# Side-chain replacements in a minibinder for an RNA 2',3'-cyclic phosphodiesterase

The binder covers a surface of an RNA 2',3'-cyclic phosphodiesterase from Acidobacteriota where a helix lies beside several strands. Leucines from both form a hydrophobic patch, bordered by acidic residues and arginines. The 64-residue binder meets this surface with two helices joined by a loop.

Target: MRLFVAIDLPDSVKQQLEEIVTELSTCRADVRWVHSDSMHLTLKFLGNVAPQELVEIDRVLSRIVATTQPTQGRLRNVGSFPHLHRPRVLWIGVETDNGMLSSLQTDLDAALAKIRFSREDRRFRPHITLGRIRGNRRLSALREAVEKQSGHKAGSFKIEHLTLFESRQRRGSTRYTALTTHSFEVR

Starting binder: NKRRREEEEEEEELEALFKFLFALIRRYIEAIKSGDIETAIETLANILEIIEIIIIKIKRRKKQ

Predicted complex (target, then binder):
């Protein structure tokens, strides 16, 4: 089973993200846009996991959320990787108070490494992928549309769960199944 | 205290296994409805492995 840990998004946030994608898509660049049902904020990839490993993963996630309080996430800035001149991935950033997502990701990464899931080498940059560029068609129009959105303050949402997802690739597309959801501690 | 803690841990593990089992059953049903036989077979294999783990844990609880 190919698994990853992510923040699942409320439907109201997915609707706001759909509106942003619709607006960006009017530039008619060659982009494969992410469907809203596939939008999430990934914290850790686990790769291939055997069913016998699921209990220990679930225990780690339950321990992490027991010391984590809900916070507000804010959608901020549409951008691109690696950079706007030659974009490959379009994203929207997520900000939280006191770097909560970065702290959560650090704790999760360390705890899962004690099982067998190697630590991430890359700096964590909290974001939601909007689309992937397939070609150079109308790229200058895309850059202008992204720049117009770079100061965007989209809606806020409560971050109050961790979700363990399975991903499967079928006929060139990726599909996701939520296996477990872990609620943060409410005080 | 050690015995009580072990019973609580076993109960938590069993609850987690049932959560995974129900999620995979839903996925199996969706795969069957969509005609995705490859996914259905893979999902069923995972369901059976989880059921075996559950049975082993239940048998251990009966000895107590």
């Amino acid at each position: 089973m190919r698994l990853f840990v992510a923040i699942d998004l409320p439907d109201s946030v997915k609707q706001q993200l759909e509106e942003i994608v619709t607006e960006l898509s009017t530039c008619r660049a060659d982009v494969r846009w992410v469907h809203s049902d596939s939008m999430h904020l990934t914290l850790k990839f686990l790769g291939n996991v055997a069913p016998q490993e699921l209990v220990e993963i679930d225990r780690v996630l339950s321990r992490i959320v027991a010391t984590t309080q809900p916070t507000q996430g804010r959608l901020r800035n549409v951008g691109s990787f690696p950079h706007l001149h030659r974009p490959r991935v379009l994203w929207i950033g997520v900000e939280t108070d006191n770097g909560m997502l970065s702290s959560l990701q650090t704790d999760l990464d360390a705890a899962l490494a004690k099982i067998r899931f190697s630590r991430e080498d890359r700096r964590f940059r909290p974001h939601i992928t909007l689309g992937r560029i397939r070609g150079n068609r109308r790229l200058s129009a895309l850059r202008e549309a992204v720049e117009k959105q770079s100061g965007h303050k989209a809606g806020s949402f409560k971050i109050e769960h961790l979700t363990l997802f399975e991903s499967r690739q079928r006929r060139g597309s990726t599909r996701y199944t939520a296996l477990t959801t872990h609620s943060f501690e409410v005080r | 205290n050690k015995r009580r803690r072990e019973e609580e841990e076993e109960e938590e593990e069993l609850e987690a296994l049932f959560k995974f089992l129900f999620a995979l059953i839903r996925r199996y049903i969706e795969a069957i409805k969509s005609g995705d036989i490859e996914t259905a077979i893979e999902t069923l294999a995972n369901i059976l492995e989880i059921i075996e783990i559950i049975i082993i844990k239940i048998k251990r609880r009966k000895k107590q």

All structures and effects described here come from computational prediction, and none is measured. Each trial alters the parent, meaning the best design so far, and is compared with it.

## 1. Glu13Gly

Glu13Gly is predicted to weaken binding sharply. In the parent, Glu13 on the first helix rests against target Val55 and forms a salt bridge with target Arg59. The variant cannot be placed reliably on the target. Glycine can supply neither side-chain contact and tends to destabilize helices, and either effect could contribute.

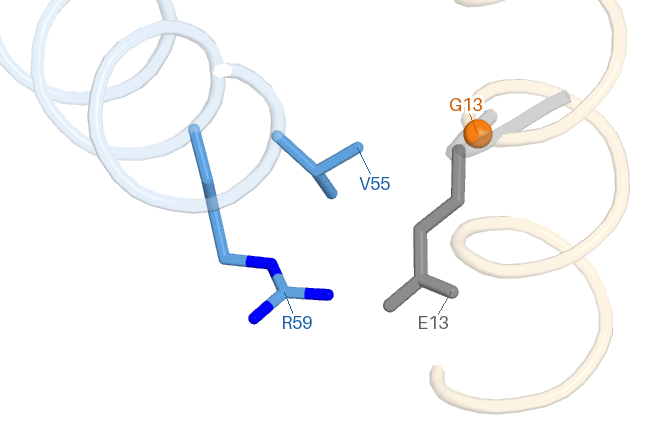
Glu13Gly is overlaid on the parent's pose near target Val55 and Arg59, with the old side chain gray, the new residue orange and target residues blue. Here and below, any dashes link polar atoms that lie close in one sampled model; the discussion ignores those that don't recur across predictions.

## 2. Phe20Leu

Phe20Leu causes a large drop in predicted binding strength. Phe20, on the first helix, bridges the target's helix (Leu54, Asp58) and strands (Leu164, Leu179, Thr180). With leucine, no dependable binding arrangement emerges. Hydrophobicity alone appears insufficient here, probably because it takes a broad ring to span the patch.

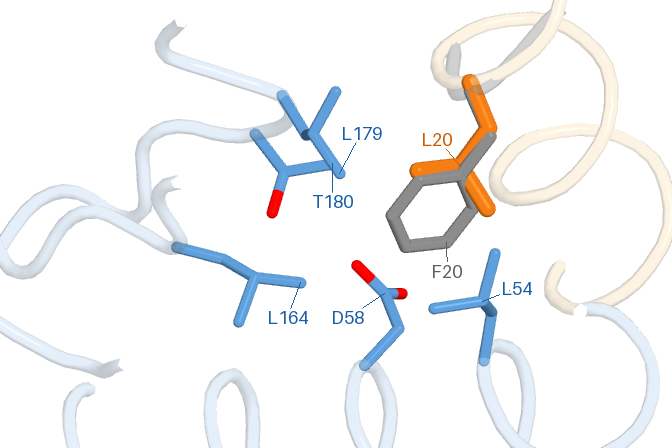
Phe20Leu is shown with target Leu54, Asp58, Leu164, Leu179 and Thr180.

## 3. Ile53Val

Ile53Val is predicted to weaken binding. Both residues lie against target Gln52 from the binder's second helix, so the contacts do not explain the loss. Valine is one carbon smaller and may cover this surface less fully.

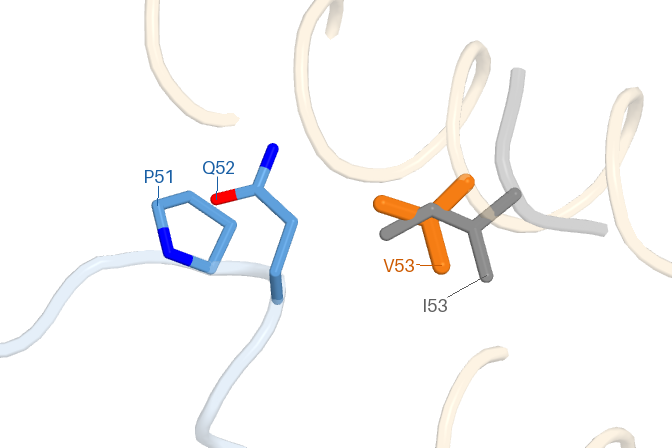
Ile53Val is shown beside target Pro51 and Gln52.

## 4. Arg27Ile, Asp36Lys and Glu42Lys

Together, Arg27Ile, Asp36Lys and Glu42Lys are expected to weaken binding severely. In the parent, Arg27 on the first helix hydrogen-bonds to target Thr177 and touches the like-charged target Arg168. Asp36 in the loop pairs with target Arg170, and Glu42 on the second helix with Arg168.

The variant's position on the target is uncertain. Putting lysines opposite arginines plausibly turns attraction into repulsion, but the three effects cannot be separated.

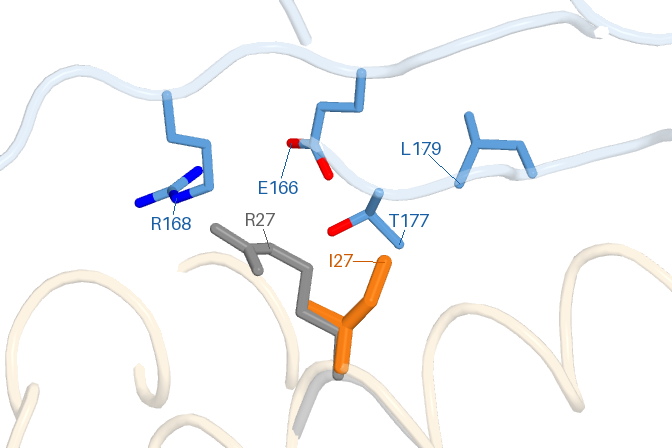
Arg27Ile is overlaid on the parent's pose near target Glu166, Arg168, Thr177 and Leu179.

## 5. Asp36Glu, Glu38Ser and Ile53Leu

Combining Asp36Glu, Glu38Ser and Ile53Leu leaves predicted binding about the same, and the parent is retained. The longer Glu36 keeps the salt bridge to target Arg170 and adds one to target Arg175. On the second helix, Ser38 gives up the glutamate's bridge to Arg170, while Leu53 still touches target Gln52. The electrostatic gain and loss may cancel.

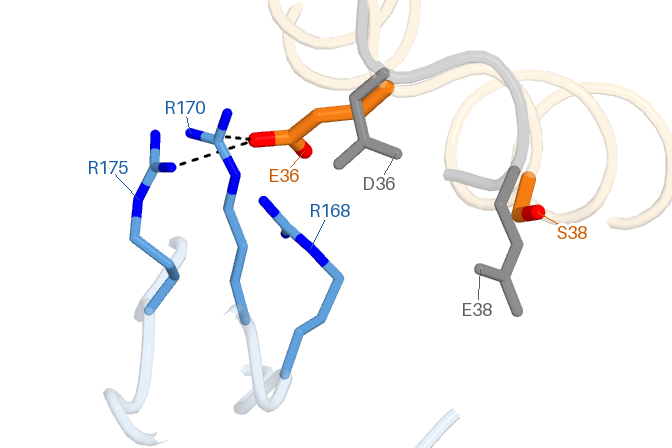
Asp36Glu and Glu38Ser are shown with target Arg168, Arg170 and Arg175.

## 6. Leu17Phe

With Leu17Phe, predicted binding weakens. Leu17 on the first helix sits against target Val55, and phenylalanine keeps this contact while also reaching target Gln52. Meanwhile, binder Ala16 shifts its contact from target Asp58 to Val55. The bulkier ring may nudge the helix out of its preferred position, outweighing the added contact.

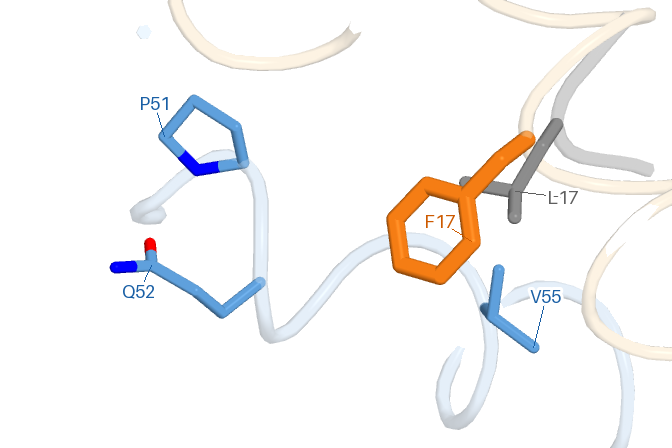
Leu17Phe is shown with target Pro51, Gln52 and Val55.

## 7. Ile50Thr

Ile50Thr is predicted to make binding much weaker. Ile50 on the second helix only grazes target Pro51 and Leu54, yet the variant has no well-defined placement. Such light contacts do not account for the size of the effect. A polar hydroxyl may be poorly tolerated beside these nonpolar residues, or may disturb the binder's own packing.

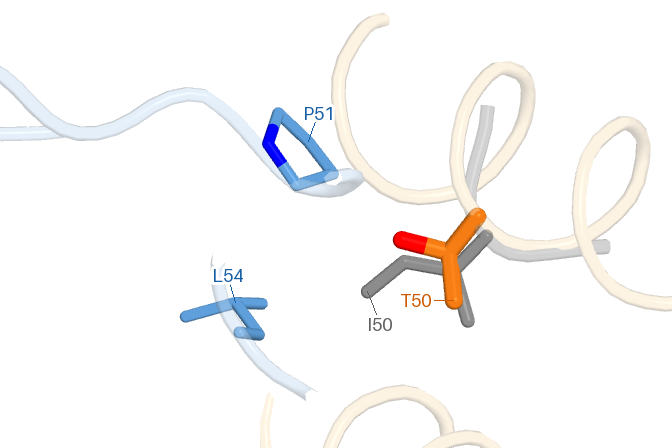
Ile50Thr is shown next to target Pro51 and Leu54.

## 8. Ala16Arg

Ala16Arg is predicted to strengthen binding, and this variant becomes the parent. Ala16 on the first helix touches only target Asp58. Arginine forms a salt bridge with that aspartate, hydrogen-bonds to its backbone and to target Ser62, and lies along target Val55 and Arg59. These interactions apparently outweigh the nearby positive charge of Arg59.

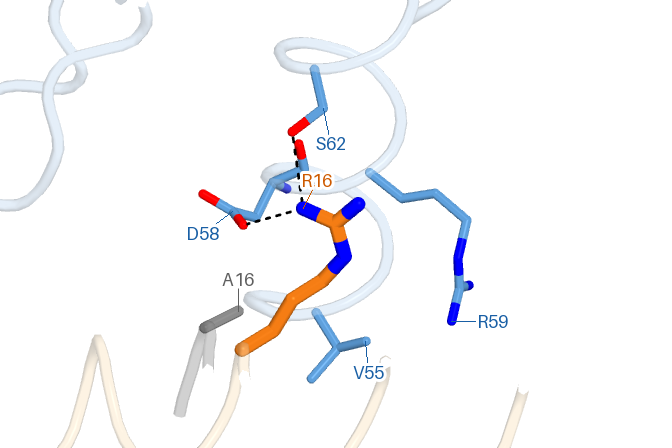
Ala16Arg is shown with target Val55, Asp58, Arg59 and Ser62.

## 9. Asn46His

Predicted binding strengthens with Asn46His, which is carried forward alongside Arg16. Both side chains contact target Met1 from the second helix, while binder Thr39 loses its packing against target Arg168. The contacts offer no clear explanation, although an imidazole ring may fit against methionine better than a small amide does.

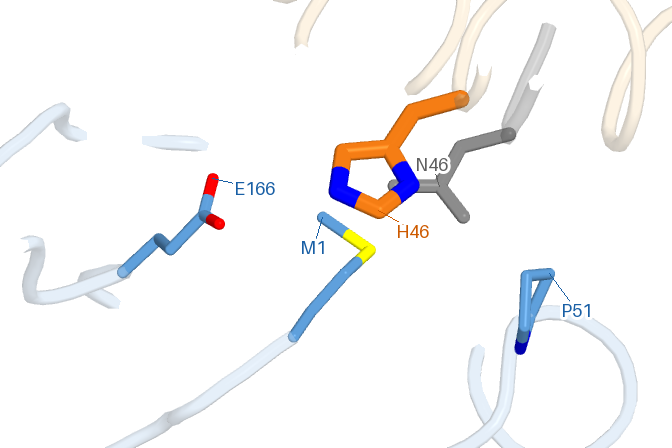
Asn46His is shown with target Met1, Pro51 and Glu166.

## 10. Lys19Arg, Arg27Ala and Thr43Gln

Lys19Arg, Arg27Ala and Thr43Gln together make little difference to predicted binding, and none is adopted. On the first helix, Arg19 keeps the lysine's salt bridge to target Asp58 but loses contact with target Thr180. Ala27 still touches target Thr177, shedding both the salt bridge that this parent makes to target Glu166 and the likely repulsion from target Arg168.

On the second helix, Gln43 hydrogen-bonds to Glu166, where threonine had no stable contact. Binder Leu24 and Thr39 also gain packing against target Leu179 and Arg168, respectively. Gains and losses seem to balance.

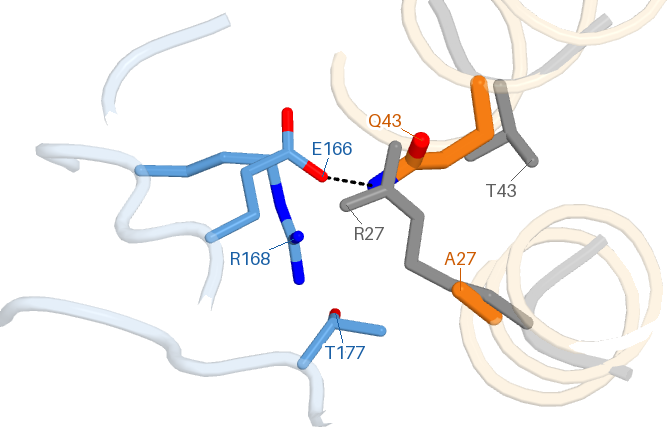
Arg27Ala and Thr43Gln are shown with target Glu166, Arg168 and Thr177.

## 11. Arg16Tyr

Arg16Tyr greatly weakens predicted binding. The variant finds no reliable position, and tyrosine cannot reproduce the arginine's salt bridge to target Asp58. Because alanine supports a defined complex here, lost charge is unlikely to be the whole reason. The rigid ring may fit poorly against the target's helix.

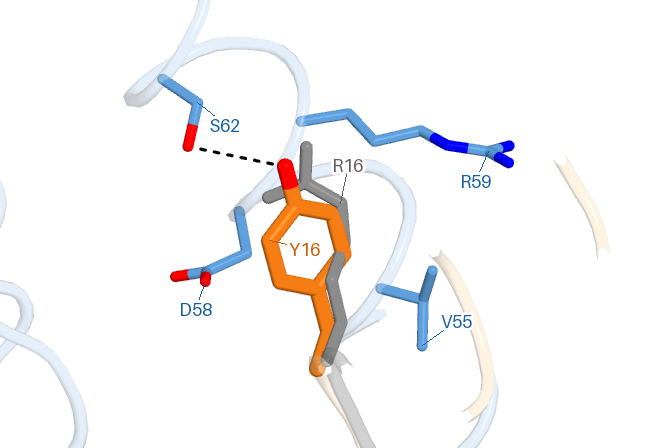
Arg16Tyr is shown with target Val55, Asp58, Arg59 and Ser62.

## 12. Glu9Gln

Glu9Gln has essentially no effect on predicted binding, so the parent stays. Glu9, early in the first helix, just brushes target Arg59, and glutamine makes no persistent contact. This peripheral charge seems to contribute little.

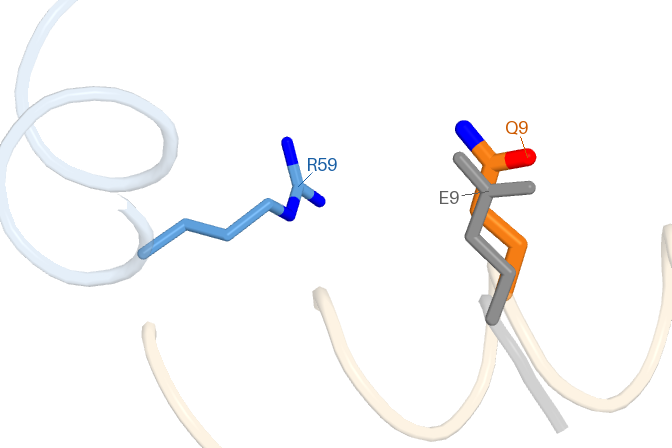
Glu9Gln is shown near target Arg59.

## 13. Glu42Met

Glu42Met is expected to weaken binding. In this parent, Glu42 lies near the like-charged target Glu166. Methionine removes that pairing and settles against target Arg168, while binder Arg27 loses its contact with Arg168. Glutamate may be useful despite its acidic neighbor, since the surrounding arginines could favor a negative charge.

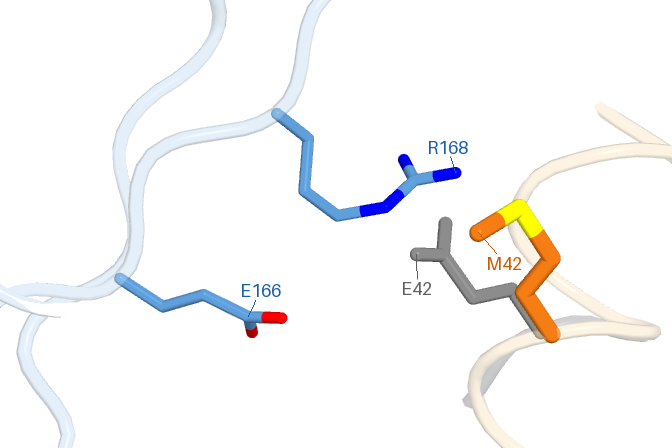
Glu42Met is shown with target Glu166 and Arg168.

## 14. Leu24Ile

Weaker binding is predicted for Leu24Ile. Leu24 on the first helix lightly touches target Met1 and Leu179, whereas isoleucine packs against Met1 alone. Binder Glu13 also gains packing with target Arg59. The contacts leave the loss unexplained, though branching close to the backbone may suit this helical position less well.

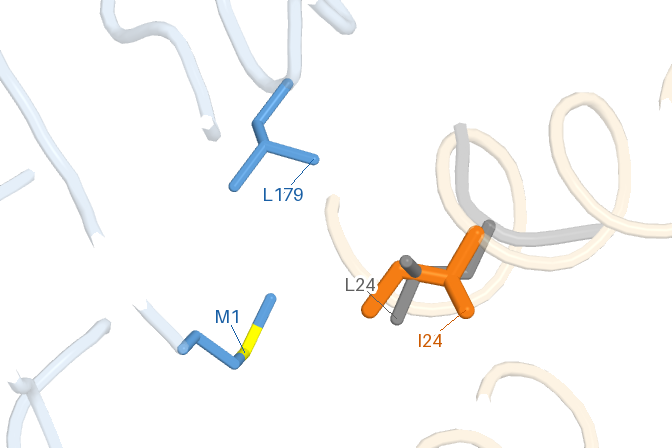
Leu24Ile is shown with target Met1 and Leu179.

## 15. Glu13Asp, Arg27Ala and Ile56Lys

Glu13Asp, Arg27Ala and Ile56Lys are jointly predicted to strengthen binding, and all three are kept. Asp13 preserves the contact with target Val55 and the salt bridge to target Arg59. Ala27 gives up the bridge to target Glu166, removes a positive charge beside target Arg168 and only skims target Thr177. Position 56, on the second helix, makes no lasting target contact before or after.

Elsewhere, binder Leu24 now packs against target Met1 and Leu179, and binder Thr39 against Arg168. Binder Glu12 loses a salt bridge to Arg59, while binder Arg16 no longer touches Val55 or brings its charge close to Arg59. Closer packing on the strands may explain the gain, but no single replacement can be credited. Arg27Ala also appears in the neutral combination of trial 10.

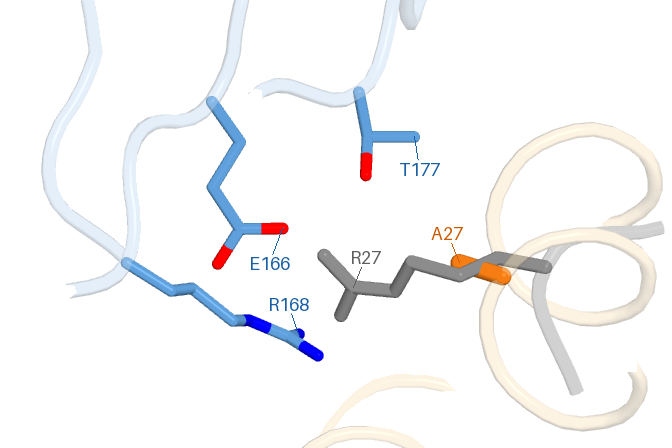
Arg27Ala is shown with target Glu166, Arg168 and Thr177.

## The resulting design

The best design carries Glu13Asp, Ala16Arg, Arg27Ala, Asn46His and Ile56Lys. It is predicted to bind far more strongly than the starting binder, and its interface is modelled with confidence.

Final binder: NKRRREEEEEEEDLERLFKFLFALIRAYIEAIKSGDIETAIETLAHILEIIEIIIKKIKRRKKQ

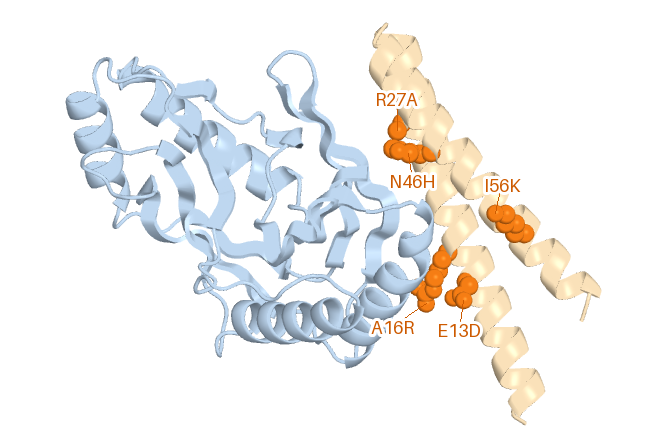
The final complex is shown with the target pale blue, the binder pale orange and side chains that differ from the start as orange spheres.

## What the predictions favor

At the center, the predictions favor binder Phe20 spanning the target's leucine patch, flanked by Leu17 on target Val55 and Leu24 on target Met1 and Leu179. On the second helix, they favor His46 against target Met1, Ile50 against target Pro51, and isoleucine, or possibly leucine, at 53 against target Gln52. Shape matters at these sites: Leu20, Phe17, Ile24, Thr50 and Val53 each weaken predicted binding.

Along the target's helix, the predictions favor an acid at binder position 13 facing Arg59 and arginine at 16 reaching Asp58 and Ser62. Glycine at 13 and tyrosine at 16 are best avoided.

Near target Arg168 and Arg170, the final model has hydrogen bonds from binder Thr43 and Thr39 and a salt bridge from Glu42, which fares better than methionine. Alanine at binder position 27 and the avoidance of lysines at 36 and 42 also appear to suit this basic edge, although that evidence comes only from combined replacements.